Scientist: The target is Gfh1, a bacterial transcription inhibitor. The site spans helices, strands and loops, and the binder is an 85-residue, three-helix minibinder.

Target sequence: MAREVKLTKAGYERLMQQLERERERLQEATKILQELMESSDDYDDSGLEAAKQEKARIEARIDSLEDILSRAVILEEGSGEVIGLGSVVELEDPLSGERLSVQVVSPAEANVLDTPMKISDASPMGKALLGHRVGDVLSLDTPKGKREFRVVAIHG

Starting binder: SDMAKRIKELIIMAILAYSGAGGIKVDFTEEMSVEELAKVFISLLDGIIEKHKDGDPEMAVMAMNAEEAKEQFKEEVEKWLKENN

Predicted complex (target, then binder):
């Protein structure tokens, strides 16, 4: 299915950079494979098979990145009224006053170690956020029960 | 103690943010140590990687992101453990 993949501008740029890194890795993997093929020794068989598998793995990664980037549509900046794909959302735990900033993105951009944390719109947390407005209270299931967050601000 | 509580909260939120995405779920409790929670998070990332590395392109890219996140996370946890315990 050739669906459009909606990406933030930053997400598109990050995937382009990753594609370039994988292309460099492909060049290196190709050189290693060529060198092993030229040596033609019986003791090279396991090394040769490993090199073929590594090259194929990199090629599959490149194919996936190229497919996503070929279908990419860069998200337009939203009004900030409703949480949508690409929104940066500030949440507050009403009991502790703790704040958390997250961005709702497609799975291809998800990375919880980023700042702000990039959460897939397909995840339970992402689904809970979509469609809400400033002032809304959301609940998430945690080991200690439901945890509530209030939407404090929406950007993007 | 205050630092350890903050790190636990960050790991818990990371687990919650990825849990269910890609169809991988994990169990954890807040009584777990930072090290135990870190292992749970790594297990979640390993599950995403294995399930989706050969999947459709969007899920395969998510698995690539999980691979990078796992390596970054391991480095950060190792640094924290050396500096604080």
């Amino acid at each position: 299915m050739a669906r459009e993949v909606k990406l933030t501008k930053a997400g598109y740029e990050r995937l382009m950079q990753q594609l370039e890194r994988e292309r460099e890795r492909l060049q290196e993997a190709t050189k290693i494979l060529q060198e092993l093929m030229e040596s033609s020794d019986d003791y090279d068989d396991s090394g040769l098979e490993a090199a073929k598998q590594e090259k194929a793995r990199i090629e599959a990664r490149i194919d996936s990145l190229e497919d996503i980037l070929s279908r990419a549509v860069i998200l337009e900046e939203g009004s900030g009224e409703v949480i949508g794909l690409g929104s940066v959302v500030e949440l507050e735990d009403p009991l502790s006053g703790e704040r958390l900033s997250v961005q709702v993105v497609s799975p291809a951009e998800a990375n919880v170690l980023d700042t702000p944390m990039k959460i897939s719109d397909a995840s339970p947390m992402g689904k809970a956020l979509l469609g809400h407005r400033v002032g809304d209270v959301l609940s998430l299931d945690t080991p200690k029960g439901k945890r509530e967050f209030r939407v404090v601000a929406i950007h993007g | 103690s205050d630092m350890a509580k903050r790190i636990k909260e960050l790991i818990i939120m990371a687990i919650l943010a990825y849990s269910g995405a890609g169809g991988i779920k994990v169990d954890f409790t807040e009584e777990m140590s930072v090290e135990e929670l870190a292992k749970v998070f790594i297990s979640l990332l390993d599950g995403i990687i294995e399930k989706h590395k050969d999947g459709d392109p969007e899920m395969a890219v998510m698995a690539m992101n999980a691979e990078e996140a796992k390596e970054q996370f391991k480095e950060e946890v190792e640094k924290w453990l050396k500096e604080n315990n």

Colleague: The structures and binding changes here are all computer predictions, not lab measurements. Each variant is compared with the baseline, the best design so far.

Scientist: Could E58R+M64R give the binder a tighter hold?

Colleague: No, the predicted hold is far looser. In the baseline's third helix, E58 lies against target I68, P107 and A108, and M64 against target R61 and L65. The variant cannot be placed reliably, so repulsion between the new R64 and target R61 is only a possibility.

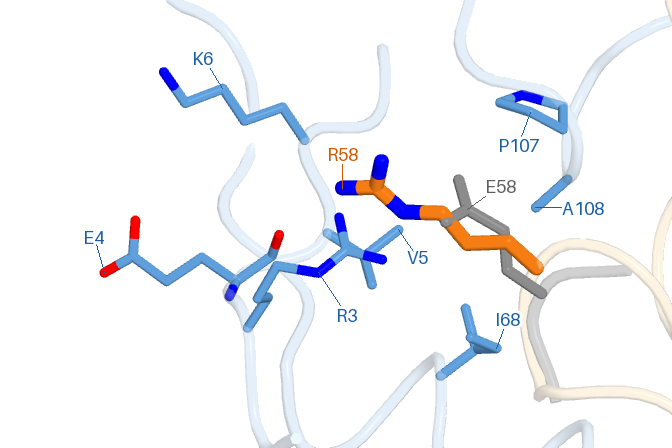
E58R laid onto the baseline pose near target V5, I68 and P107, with the old side chain gray, the new orange and target residues blue. Here and below, any dashes link polar atoms that lie close in one sampled model; the discussion ignores those that don't recur across predictions.

Scientist: Could S19Y weaken the interaction?

Colleague: Unlikely; it should strengthen it, and it becomes the baseline. Either loop residue only grazes target P124, so local contacts don't explain the gain. Elsewhere, binder L10, M13 and I15 pick up target L113, M117 and P143, respectively, while losses include binder E9's salt bridge to target R147.

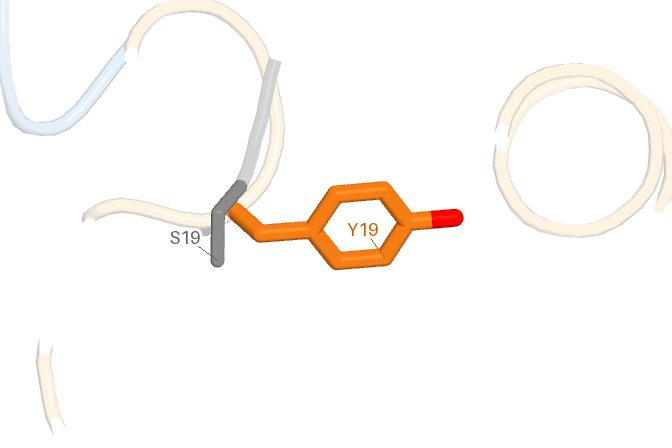
S19Y, with no target residue close enough to draw.

Scientist: Does A14W+E58L reduce the binder's hold?

Colleague: Yes, the modelled hold is reduced. In helix 1, W14 meets target V112, which alanine only brushed. Binder L58 keeps target I68 and P107 but trades V5 for A108. More hydrophobic surface is apparently not enough, though either mutation could be responsible.

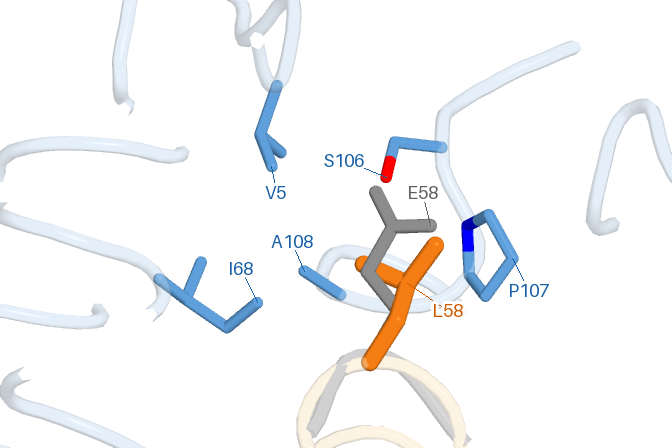
E58L beside target V5, I68, P107 and A108.

Scientist: Is binding impaired by M13V+M64W?

Colleague: Yes, it is predicted to be impaired. Both positions keep their partners, but binder E68 loses its hydrogen bond to target Q18 and salt bridge to target R21. The bulky tryptophan, one helical turn from E68, may disturb those pairings.

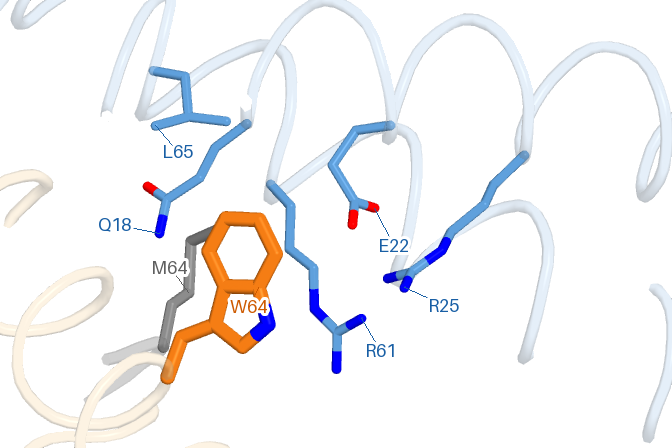
M64W among target Q18, E22, R61 and L65.

Scientist: Is L16R+M64S likely to gain or lose affinity?

Colleague: It is expected to lose affinity. In helix 1, R16 exchanges packing against target T142 and P143 for a salt bridge to E98. Binder S64 hydrogen-bonds to target Q18 but lacks methionine's reach to E22, R61 and L65. The new polar links seem not to repay the lost packing.

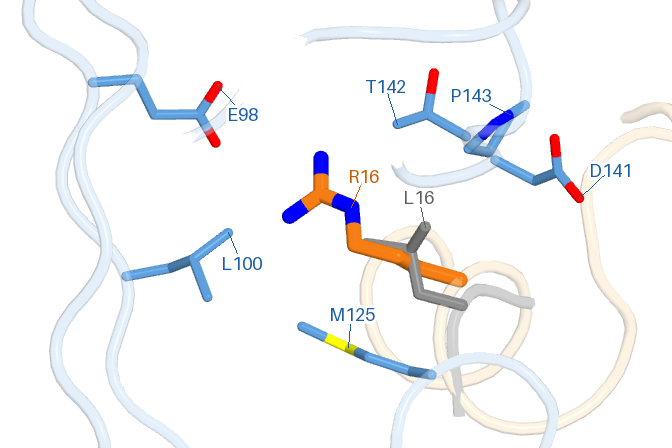
L16R near target E98, T142 and P143.

Scientist: Where does M13Y+V61F stand relative to the baseline?

Colleague: Behind it in predicted binding. Binder Y13 retains target L100 and M117. In helix 3, F61 touches more of the target, including I68, but binder P57 and E58 both lose that residue. The ring may displace its neighbours.

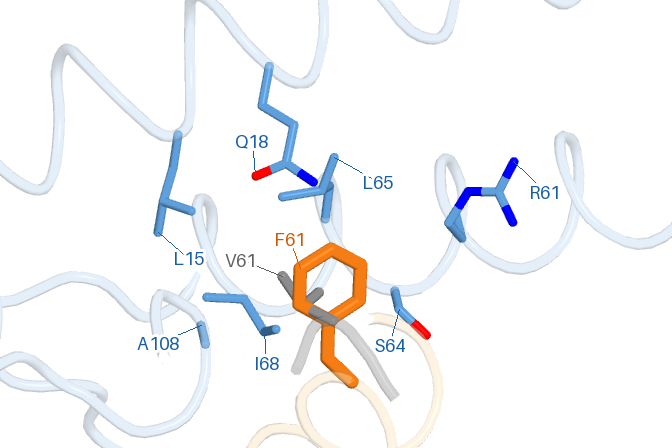
V61F among target Q18, S64, L65, I68 and A108.

Scientist: Could M62L tighten the hold?

Colleague: No, the computed hold stays similar, and M62 remains. Both side chains reach from helix 3 to target P107 and A110, suggesting that either nonpolar residue suits this patch.

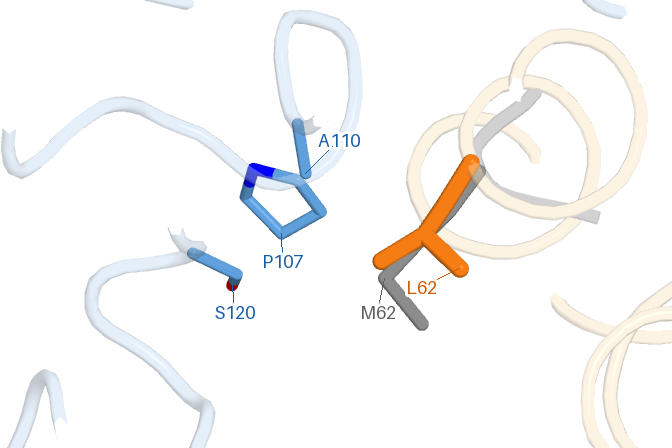
M62L beside target P107, A110 and S120.

Scientist: Could Y18F+Y19P weaken the interaction?

Colleague: Unlikely; the prediction is a stronger one, and both carry forward. Binder F18 keeps target V112 and adds A110, while P19 rests against target A122 and S123. Binder E9 also regains its salt bridge. Proline's rigidity may settle the loop, but the two mutations' contributions aren't separated.

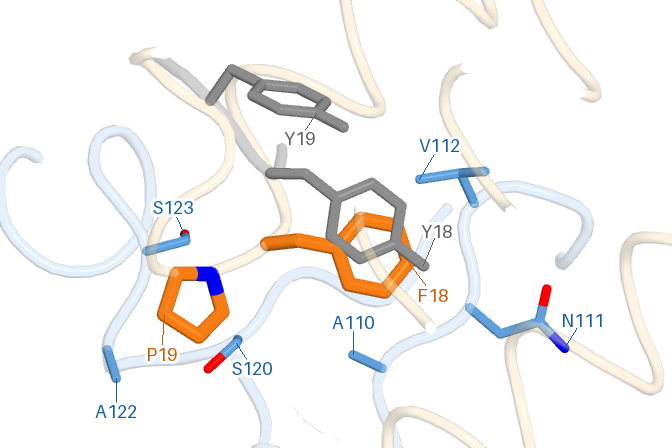
Y18F+Y19P near target A110, V112, A122 and S123.

Scientist: Does A14M+M59Q reduce the hold?

Colleague: Yes, a reduced hold is predicted. Binder M14 skims target V112 much as alanine does, while Q59, in helix 3, gives up methionine's contact with target P107. Binder F18 and M62 also lose target V112 and A110, respectively, so thinner nonpolar packing is a plausible cause.

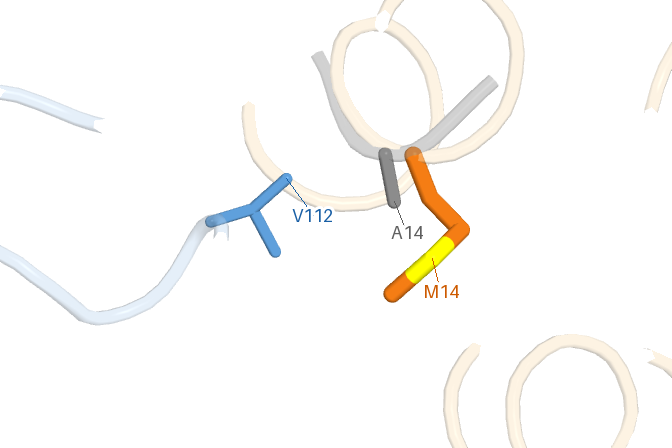
A14M beside target V112.

Scientist: Is binding impaired by M62L on this baseline?

Colleague: No, modelled binding is preserved, and the baseline stands. Leucine keeps target P107 but loses A110, a contact that appears dispensable.

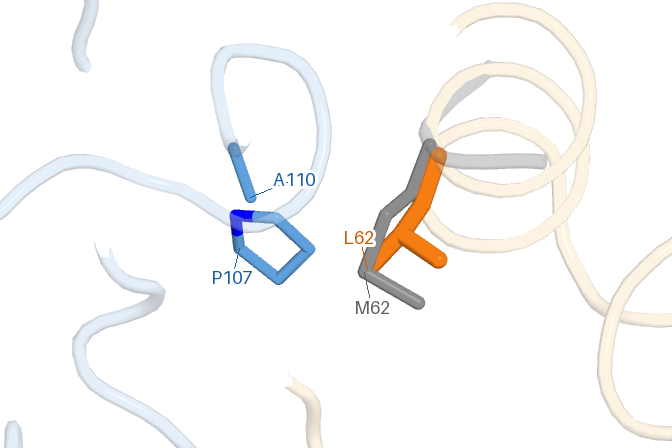
M62L near target P107 and A110.

Scientist: Is A69L+Q72L likely to gain or lose affinity?

Colleague: Likely neither; predicted affinity holds. Both original helix 3 residues touch target L113. Binder L69 adds target N111, while L72 nearly loses L113, so the changes may offset each other. Neither is kept.

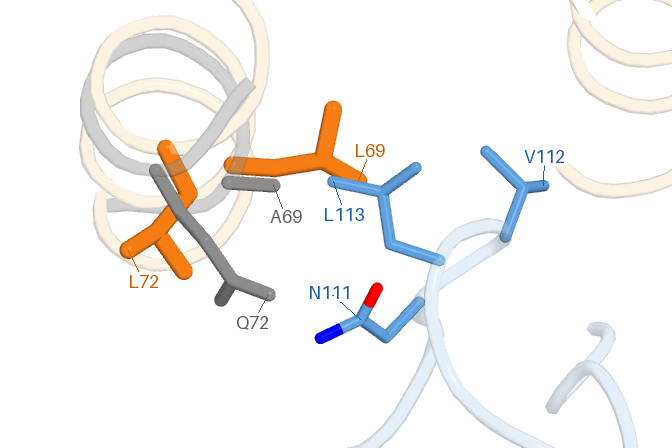
A69L+Q72L beside target N111, V112 and L113.

Scientist: Where does N65L stand?

Colleague: Level with the baseline in computed binding, so N65 stays. This helix 3 position swaps a hydrogen bond to the backbone of target A108 for packing against target L15 and Q18, apparently an even trade.

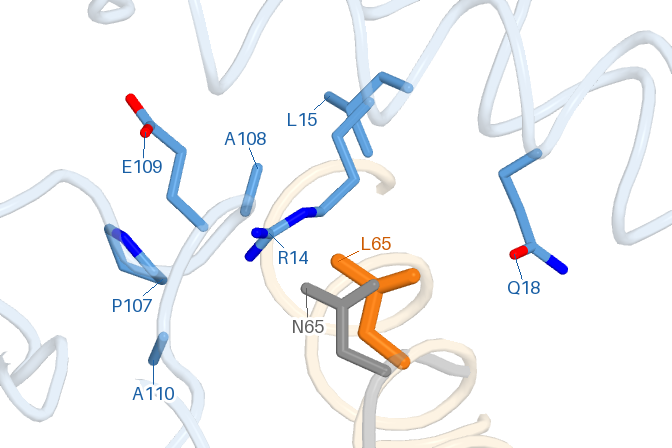
N65L among target L15, Q18 and A108.

Scientist: Could F18Y+G22D give a tighter hold?

Colleague: Yes, a tighter hold is predicted, making this the baseline. The restored tyrosine keeps target A110 and V112 and adds a hydrogen bond to the V112 backbone. In the binder's loop, D22 meets target P124, where glycine had no lasting contact. Either mutation, or both, may help anchor the loop.

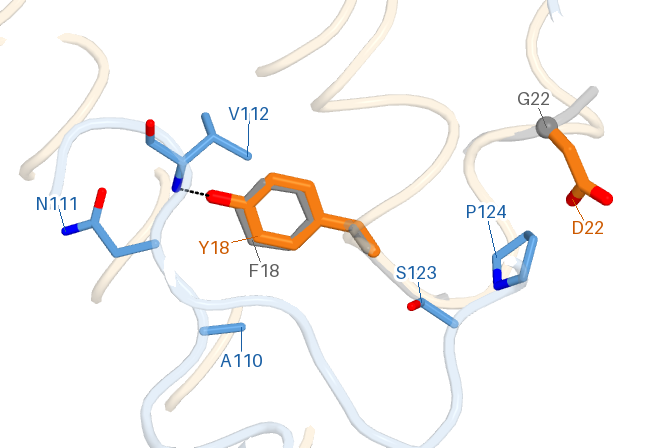
F18Y+G22D near target A110, V112 and P124.

Scientist: Could M13Y+E58F weaken the interaction?

Colleague: Yes, it is expected to weaken it. Binder Y13 gains target F149 and a hydrogen bond to R147, but loses M125. Binder F58 keeps glutamate's partners, while M64 loses target E22. Rigid rings may fit less well than flexible chains, though the contacts don't settle the cause.

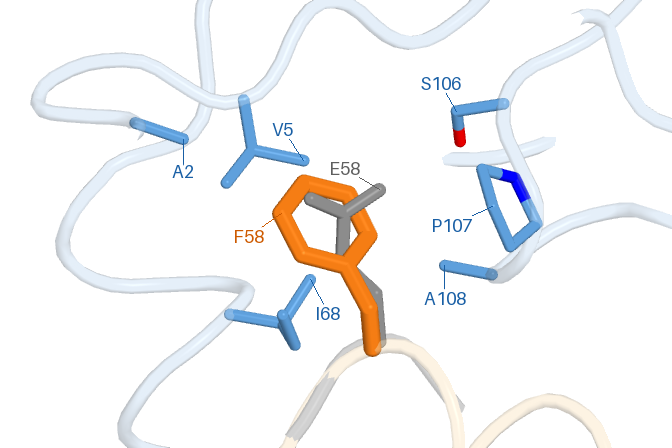
E58F beside target V5, I68 and P107.

Scientist: Does V26F+M62L reduce the hold?

Colleague: No, the predicted hold is about the same, and neither is kept. Binder loop residue F26 makes fuller contact with target P143 than valine does, while binder L62 loses target A110 and binder A14 loses target V112.

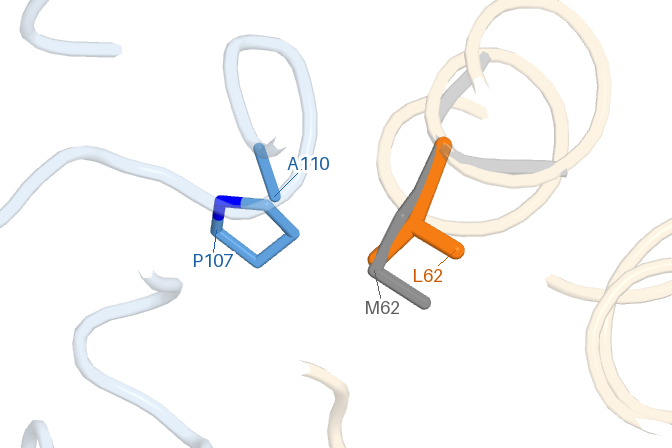
M62L alongside target P107 and A110.

Scientist: Which design is best overall?

Colleague: The F18Y+G22D variant, whose predicted binding is far better than the start's, with a confidently modelled interface. Since position 18 returns to tyrosine, its net mutations are S19P+G22D.

Its sequence: SDMAKRIKELIIMAILAYPGADGIKVDFTEEMSVEELAKVFISLLDGIIEKHKDGDPEMAVMAMNAEEAKEQFKEEVEKWLKENN

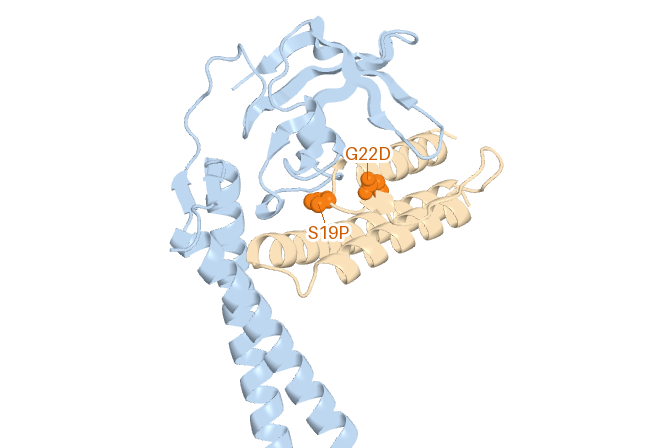
The final complex, with the target pale blue, the binder pale orange and side chains that differ from the start as orange spheres.

Scientist: What does this target want from a binder?

Colleague: The predictions favor nonpolar packing edged by polar links. In binder helix 1, M13 and L16 cover target L100, M117, M125 and L140. The following loop does best with Y18 bonding to the target backbone, proline at 19 and aspartate at 22. In helix 3, they favor E58, M59, a compact V61 and a long, flexible M64, with acidic E67 and E68 pairing with target arginines. Leucine is tolerated at binder 62 and 65, and at 69 and 72 together.

They disfavor variants with aromatic bulk at binder 13, 14, 58, 61 or 64, or polar replacements at 16, 59 or 64. Those warnings all come from paired mutations, so none establishes the cost of a single substitution.